Scientist: The binder covers a largely helical surface of a DUF6415 family natural product biosynthesis protein from Streptomyces, where leucines and alanines lie among charged side chains beside an acidic loop.

The target is: MSAAQQTRATAEMVRDSDLALSLISRHDIAGAEAGEVRERLRGHVNALLVPASTFADSLADSRAKDIAQATVEHARRVAEEREGDPEATLRLLAKSVTLLLRYASDERRRQAT

The starting minibinder, of 84 residues, is: MDLLELFKDNDEAQEFLKQAIKELLDEVENSKEDNAEKVAKIVRFKLAEKISKSGNIALPAAAYLLAKQMGEYKKELKKKEAKQ

Folding the sequences together gives this model.
């Protein structure tokens, strides 16, 4: 994936997370748009799991590693669940994408060194 | 694992954990569900709004670990009750 493609993908993930929070604040969570955003956010979490897990596993400090690994596992479980409350799922997916983007970015930076 | 020690430097995470235990432990003990993973899922989703409303980045990790511990606790509690 080129640097330009990676920048575009990150921007789309941030946009979808922001859109999810906007939909929640407007109580617009039952319609097709919210459903589509939820599915895109699941895709974003899934795309981020490998680089985020790789970063978490690379941490030398055991407390930091445990916390980062738990963050990734939380996101994995949220993305897998299909029968949870739709608003809670949207909230957790949006939060998860934001956190995993940080870990994925840190992993790219780590590999560049 | 002592979760309060793991998050010892994060006052909001400690208060989140203490409040979650206070609110959910009796509910978990009295629930019909005794499968550890299913209990953990219920707990994670009951904590979703608190996680979402906070800017503290440690809360998802805290919720995951607490939910896992509550699931294991319920599983062990059921085993002890069955033996008595």
């Amino acid at each position: 994936m080129s640097a330009a493609q990676q920048t575009r993908a990150t921007a789309e993930m941030v946009r979808d997370s922001d859109l999810a929070l906007s939909l929640i604040s407007r109580h617009d969570i039952a319609g097709a748009e919210a459903g589509e955003v939820r599915e895109r956010l699941r895709g974003h979490v899934n795309a981020l799991l490998v680089p985020a897990s790789t970063f978490a596993d690379s941490l030398a400090d055991s407390r930091a590693k445990d916390i980062a690994q738990a963050t990734v596992e939380h996101a994995r479980r949220v993305a897998e669940e299909r029968e949870g409350d739709p608003e809670a799922t949207l909230r957790l997916l949006a939060k998860s994408v934001t956190l995993l983007l940080r870990y994925a970015s840190d992993e790219r930076r780590r590999q560049a060194t | 694992m002592d979760l309060l020690e793991l998050f010892k430097d994060n006052d909001e995470a400690q208060e989140f954990l203490k409040q979650a235990i206070k609110e959910l432990l009796d509910e978990v003990e009295n629930s019909k569900e005794d499968n550890a993973e299913k209990v953990a899922k219920i707990v994670r989703f009951k904590l979703a709004e608190k996680i979402s409303k906070s800017g503290n980045i440690a809360l998802p990790a805290a919720a995951y670990l607490l939910a896992k511990q509550m699931g294991e606790y319920k599983k062990e509690l059921k085993k002890k009750e069955a033996k008595q």

How do they meet?

Colleague: The binder's first helix covers target Arg63 and Ile67, its third runs past target Arg77, the acidic loop and Leu92, and its fourth rests around target Ala70 and His74. These structures and all effects on binding are computed rather than measured, so they may be mistaken.

Scientist: With that binder as the parent sequence, what does asparagine in place of Lys41 do?

Colleague: The mutation is computed to be about neutral. On the third helix, a salt bridge to target Glu81 becomes a hydrogen bond while the packing stays, suggesting that a polar contact suffices here. The parent sequence keeps lysine.

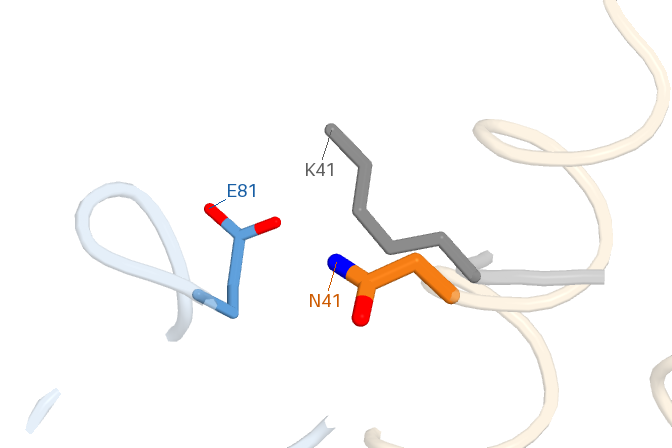
Asparagine (orange) in place of binder Lys41 (gray), beside target Glu81 (blue). In every panel, a dashed line is a polar contact in that particular model; the text goes by what most predictions agree on, which may be fewer bonds.

Scientist: How about glutamine in place of Ser54, leucine in place of Ala61 and valine in place of Tyr64?

Colleague: Together they are computed to be strongly unfavorable, with no reliable bound arrangement. In the parent, Ser54 makes a backbone hydrogen bond with target Lys95, while Ala61 and Tyr64 lie against target Ala70. Leucine may crowd that helix and valine may cover too little, but their effects cannot be separated.

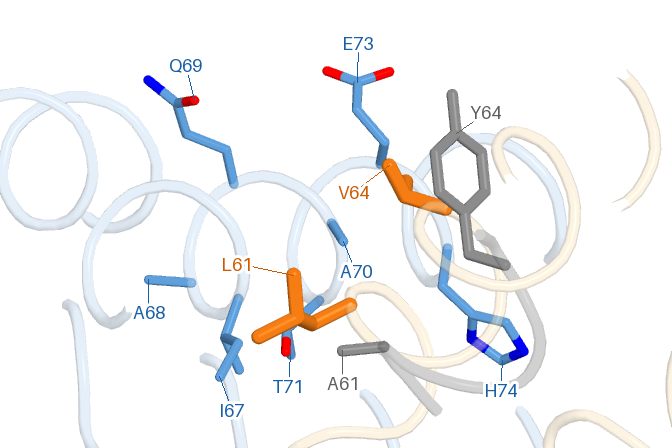
Valine in place of Tyr64 and leucine in place of Ala61, overlaid on the parent pose near target Ile67, Ala70 and His74.

Scientist: And asparagine in place of Lys8, lysine in place of Phe45 and asparagine in place of Ser54?

Colleague: This mutant is also computed to be very unfavorable, and its placement is uncertain. It removes the Phe45 ring from target Glu81, Gly84 and Thr89, but also alters the loop residues touching target Arg63 and Lys95, so any of the three could be responsible.

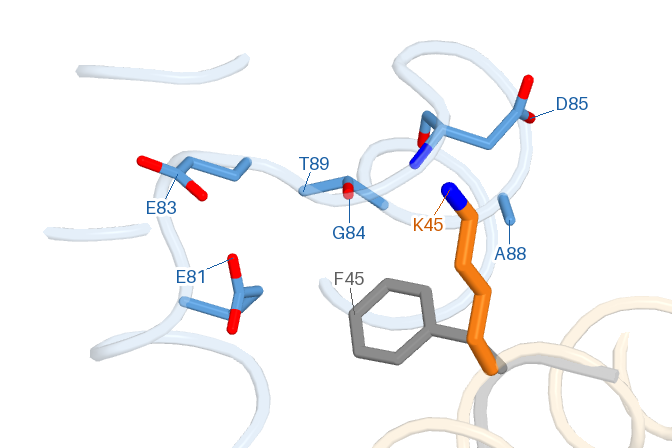
Lysine in place of Phe45, overlaid on the parent pose near target Glu81, Gly84 and Thr89.

Scientist: What happens with tyrosine in place of Arg44?

Colleague: That is computed to be strongly favorable, and the mutant becomes the parent sequence. This third-helix position trades contact with target Arg77 for packing against target His74 and Val78. Binder Ile51 also reaches target Lys95, though binder Glu37 loses its salt bridge and Pro60 leaves target His74. In this setting, a ring on a partly nonpolar patch plausibly serves better than two adjacent positive charges.

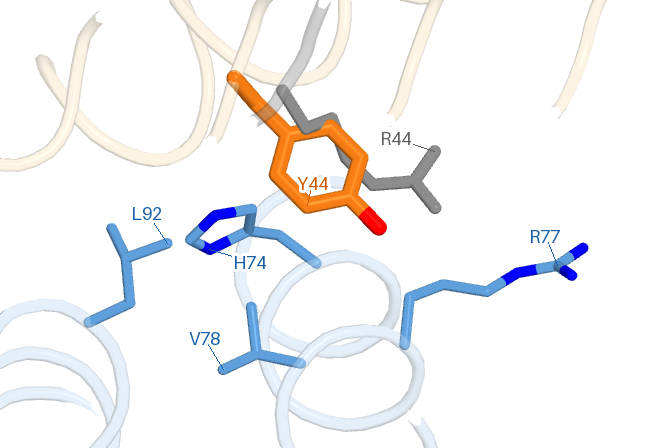
Tyrosine in place of Arg44, with target His74, Arg77 and Val78.

Scientist: What of valine in place of Phe45 with lysine in place of Pro60?

Colleague: The pair is computed to be highly unfavorable and yields no dependable pose. In the parent, Phe45 spans the target from Glu81 to Ala88 and Leu92, and Pro60 touches target Lys95 and Leu99. Valine may leave a gap, and the new lysine may be repelled.

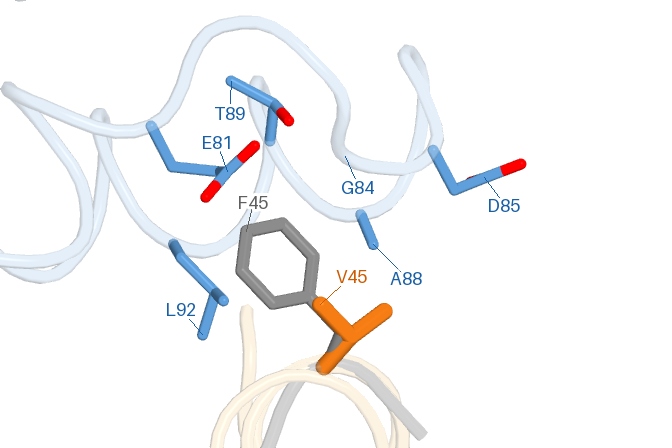
Valine in place of Phe45, overlaid on the parent pose near target Glu81, Ala88 and Leu92.

Scientist: Does methionine in place of Leu6 matter?

Colleague: Yes, it is computed to be markedly unfavorable. Leucine, on the first helix, rests against target Arg63 and Ile67. Methionine keeps only the latter contact, and binder Lys8 stops packing against target Arg63 too. Leucine's branched shape seems to matter beyond its hydrophobicity.

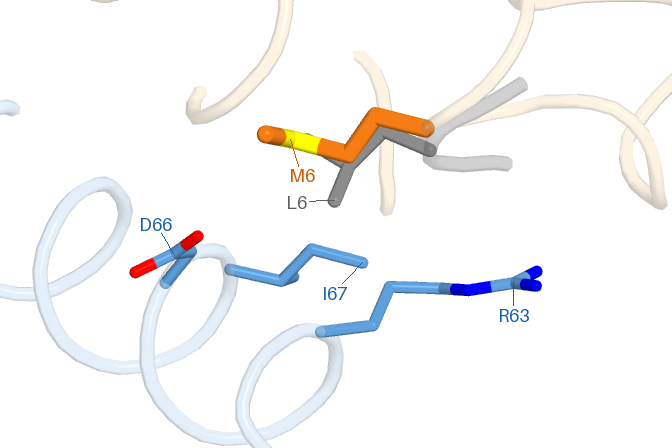
Methionine in place of Leu6, with target Arg63, Asp66 and Ile67.

Scientist: What about lysine in place of Phe45 on its own?

Colleague: Alone, it is computed to be strongly unfavorable. Despite the acidic loop nearby, lysine finds no lasting partner. Binder Lys41 also loses target Glu81, and binder Ala48 loses target Ala88. New hydrogen bonds to target His74 and Lys95 apparently cannot make up for the ring's packing.

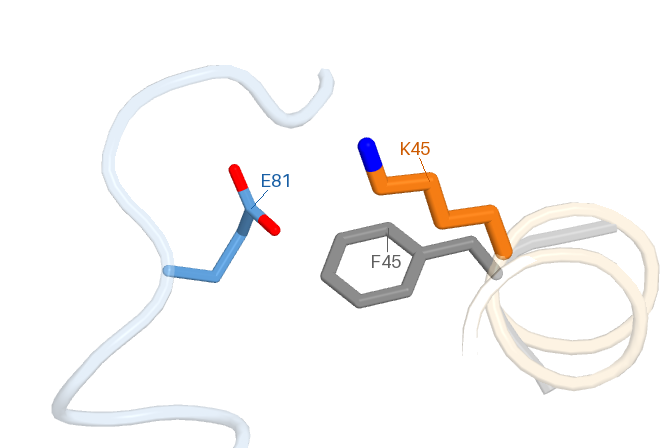
Lysine in place of Phe45 near target Glu81, with the parent overlaid on the mutant's pose.

Scientist: Suppose we have glutamine in place of Glu49, tyrosine in place of Pro60 and tryptophan in place of Tyr64?

Colleague: The combination is computed to be unfavorable by a wide margin, leaving the pose unresolved. The parent's Glu49 touches target Arg91, while Pro60 and Tyr64 seat the fourth helix. Larger rings might not fit there, though neither is examined alone.

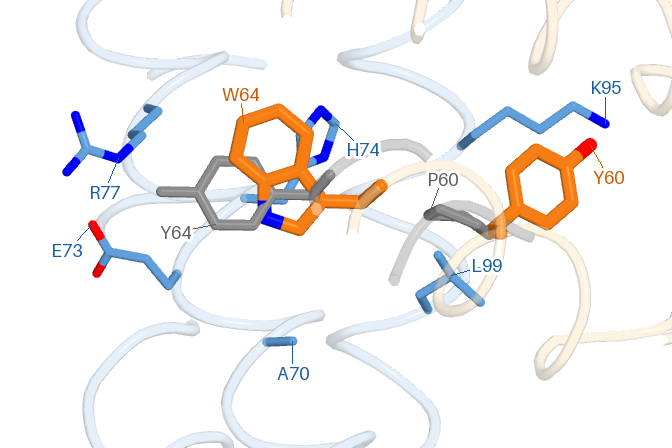
Tryptophan in place of Tyr64 and tyrosine in place of Pro60, with target Ala70, His74, Lys95 and Leu99.

Scientist: And arginine in place of Glu37, isoleucine in place of Ala48 and glutamate in place of Ser54?

Colleague: Those are computed to be very unfavorable, with no trustworthy complex to inspect. Ala48 lies against target Ala88 and Leu92 in the parent, where isoleucine could be too bulky. The two charge changes could also contribute.

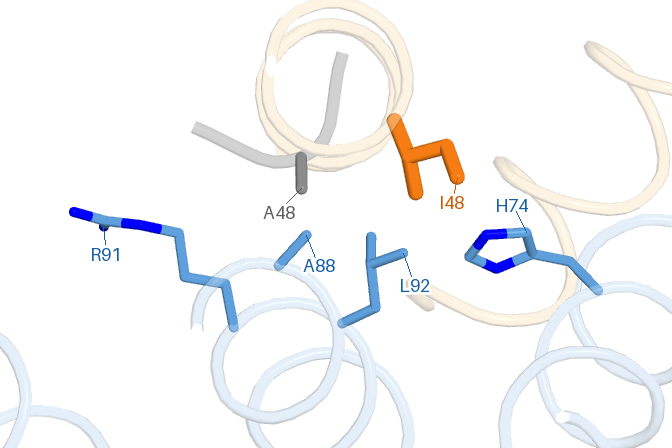
Isoleucine in place of Ala48, overlaid on the parent pose near target Ala88 and Leu92.

Scientist: How does aspartate in place of Lys8 fare?

Colleague: It is computed to be sharply unfavorable, and the binder's position becomes uncertain. This loop lysine lies against target Arg63 despite their like charges, so an acid might seem a natural partner. The contacts do not explain the result.

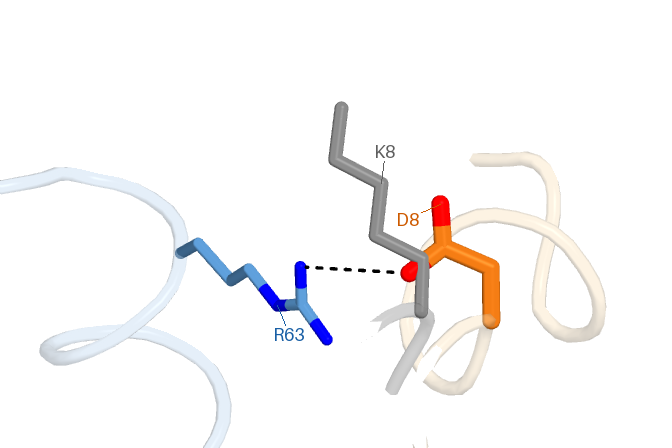
Aspartate in place of Lys8, beside target Arg63.

Scientist: What does tryptophan in place of Phe45 give?

Colleague: A mutant that is computed to be strongly unfavorable. Tryptophan still touches target Glu81 and Gly84 but loses Ala88, Thr89 and Leu92, and binder Ala48 loses its packing as well. The larger ring may prop the third helix away from the target.

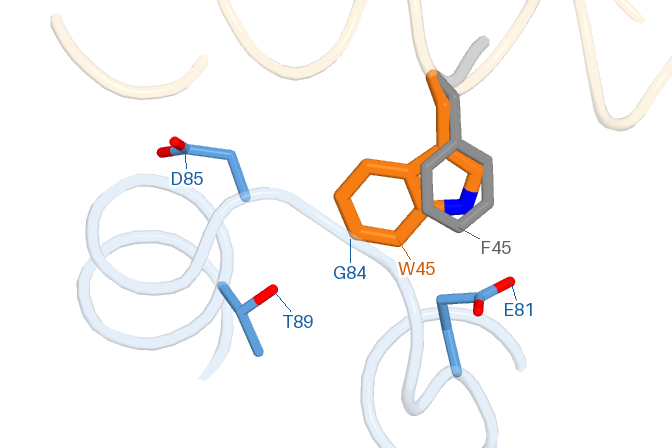
Tryptophan in place of Phe45 near target Glu81 and Gly84, with the parent overlaid on the mutant's pose.

Scientist: And lysine in place of Phe45 together with methionine in place of Pro60?

Colleague: This pairing is computed to be highly unfavorable, without a credible pose. Losing the ring beside the target's acidic loop is already costly alone, so we learn little about replacing the proline near target Leu99.

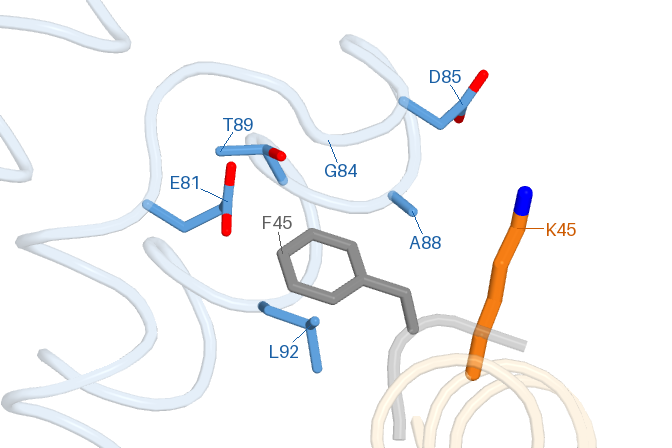
Lysine in place of Phe45, with target Glu81, Gly84, Ala88 and Leu92.

Scientist: What about glutamine in place of Glu37?

Colleague: Though chemically modest, it is computed to be very unfavorable, and no clear pose emerges. Glu37, on the third helix, only grazes target Arg77 in the parent. Its charge may help at a distance, but so faint a contact cannot establish why.

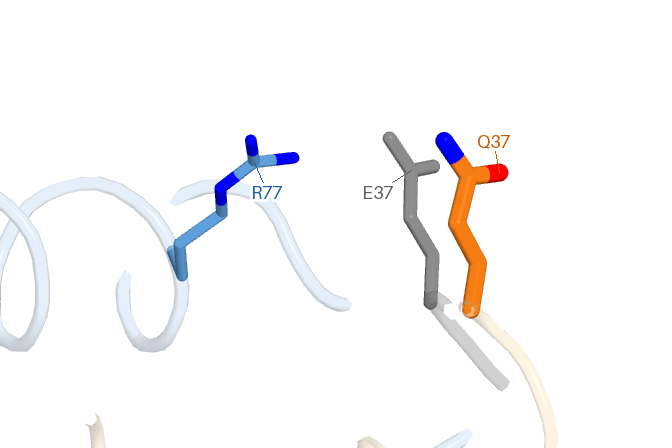
Glutamine in place of Glu37, near target Arg77.

Scientist: How do leucine in place of Tyr44 and valine in place of Ala48 compare with the parent?

Colleague: They are computed to be heavily unfavorable, and their new contacts cannot be read reliably. Leucine may not reproduce the ring's fit against target His74 and Val78. Valine may crowd target Ala88 and Leu92, and it generally suits helices less than alanine.

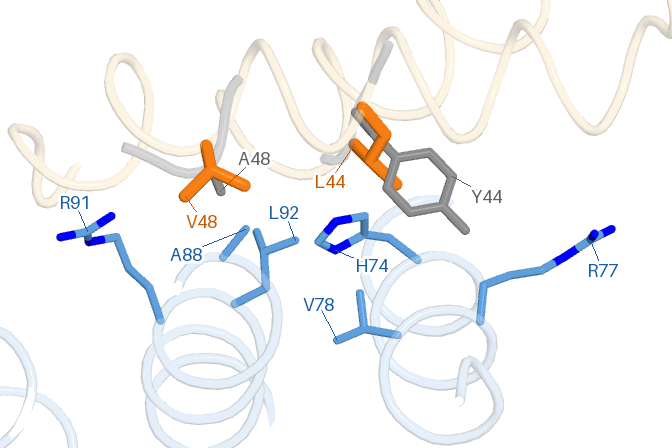
Valine in place of Ala48 and leucine in place of Tyr44, with target His74, Val78, Ala88 and Leu92.

Scientist: And just isoleucine in place of Tyr64?

Colleague: That mutation is computed to be strongly unfavorable, with no settled placement. Tyrosine lies along target Ala70, Glu73, His74 and Arg77, a stretch of helix that a shorter, branched side chain probably cannot cover.

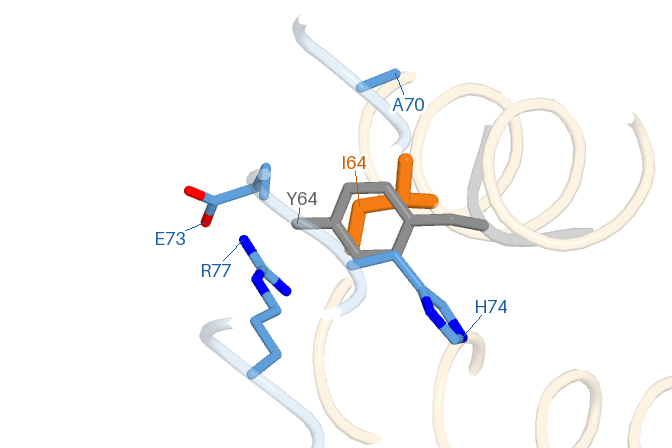
Isoleucine in place of Tyr64, with target Ala70, Glu73, His74 and Arg77.

Scientist: What comes of aspartate in place of Gly55 and glutamate in place of Ile57?

Colleague: These are computed to be favorable, and both enter the parent sequence. In this binder loop, glycine hardly reaches target Lys95, whereas aspartate forms a salt bridge with it. Glutamate keeps isoleucine's contact with target Leu99 and adds a salt bridge to target Arg102. Binder Phe45 loses some packing, while Tyr44 gains a hydrogen bond to target His74. Charge pairing likely helps, though the credit belongs to the pair.

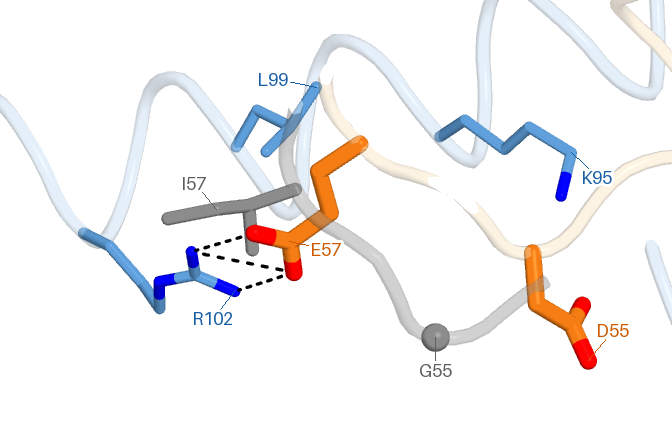
Glutamate in place of Ile57 and aspartate in place of Gly55, with target Lys95, Leu99 and Arg102.

Scientist: What about leucine in place of Ser31, lysine in place of Ser52 and valine in place of Glu57?

Colleague: The mutant is computed to be very unfavorable, and its pose is doubtful. Ser31 has no stable target contact in the parent, but Ser52 sits against target Ala88, Arg91 and Leu92, where lysine could bring crowding and repulsion. Valine also cannot keep the salt bridge to target Arg102.

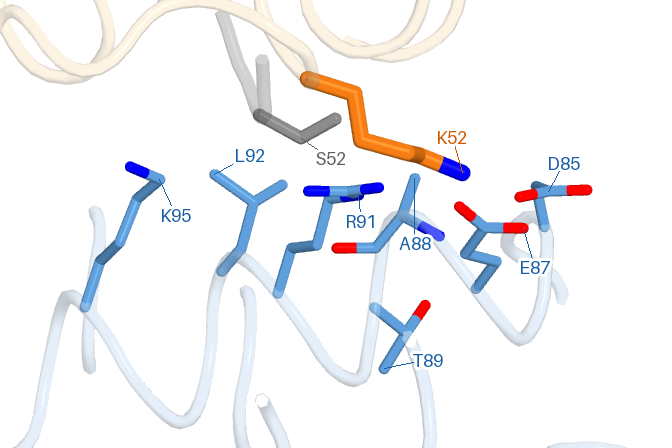
Lysine in place of Ser52, overlaid on the parent pose near target Ala88, Arg91 and Leu92.

Scientist: And glutamate in place of Gln19, arginine in place of Tyr44 and lysine in place of Glu49?

Colleague: As a set, they are computed to be favorable and are carried forward. Position 19, on the second helix, has no steady target contact either way. Lys49 forms a salt bridge with target Asp85, where glutamate merely brushes target Ala88. Arg44 gives up target His74 and returns beside Arg77, now pairing with target Glu81 as binder Lys41 loses that bridge. Matching the acidic loop may offset the lost ring, but this does not show that arginine alone beats tyrosine.

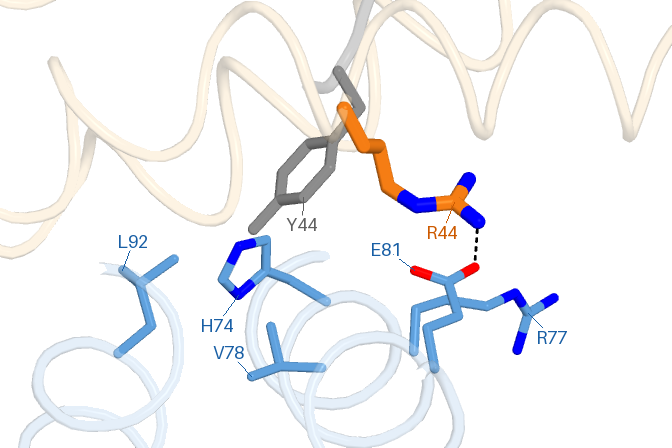
Arginine in place of Tyr44, with target His74, Arg77 and Glu81.

Scientist: Which sequence ranks highest overall?

Colleague: That mutant, which is computed to be strongly favorable relative to the start and has a confidently modelled interface. It differs by Glu19, Lys49, Asp55 and Glu57.

Its sequence is: MDLLELFKDNDEAQEFLKEAIKELLDEVENSKEDNAEKVAKIVRFKLAKKISKSDNEALPAAAYLLAKQMGEYKKELKKKEAKQ

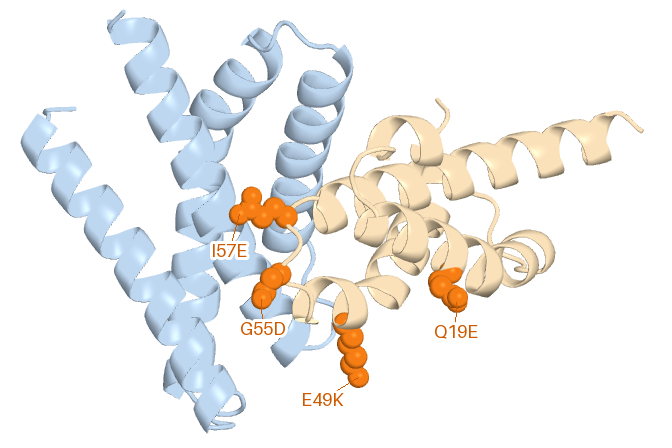
The whole final complex, with the target pale blue, the binder pale orange and side chains that differ from the start as orange spheres.

Scientist: So what does this target want from a binder?

Colleague: The predictions favor closely fitted packing: Leu6 against target Arg63 and Ile67, Phe45 against the acidic loop, and Tyr64 along target Ala70 to His74. Around these they favor complementary charges, supported only in combination: Asp55 and Glu57 facing target Lys95 and Arg102, and Arg44 and Lys49 facing target Glu81 and Asp85. Tyrosine also suits position 44, and asparagine is tolerated at 41.

They favor keeping binder Lys8 and Glu37, for unclear reasons, and avoiding methionine at 6, lysine or tryptophan at 45, and isoleucine at 64. Extra bulk at binder positions 48, 52, 60 and 61 also looks risky, though that evidence comes only from mutants with several changes.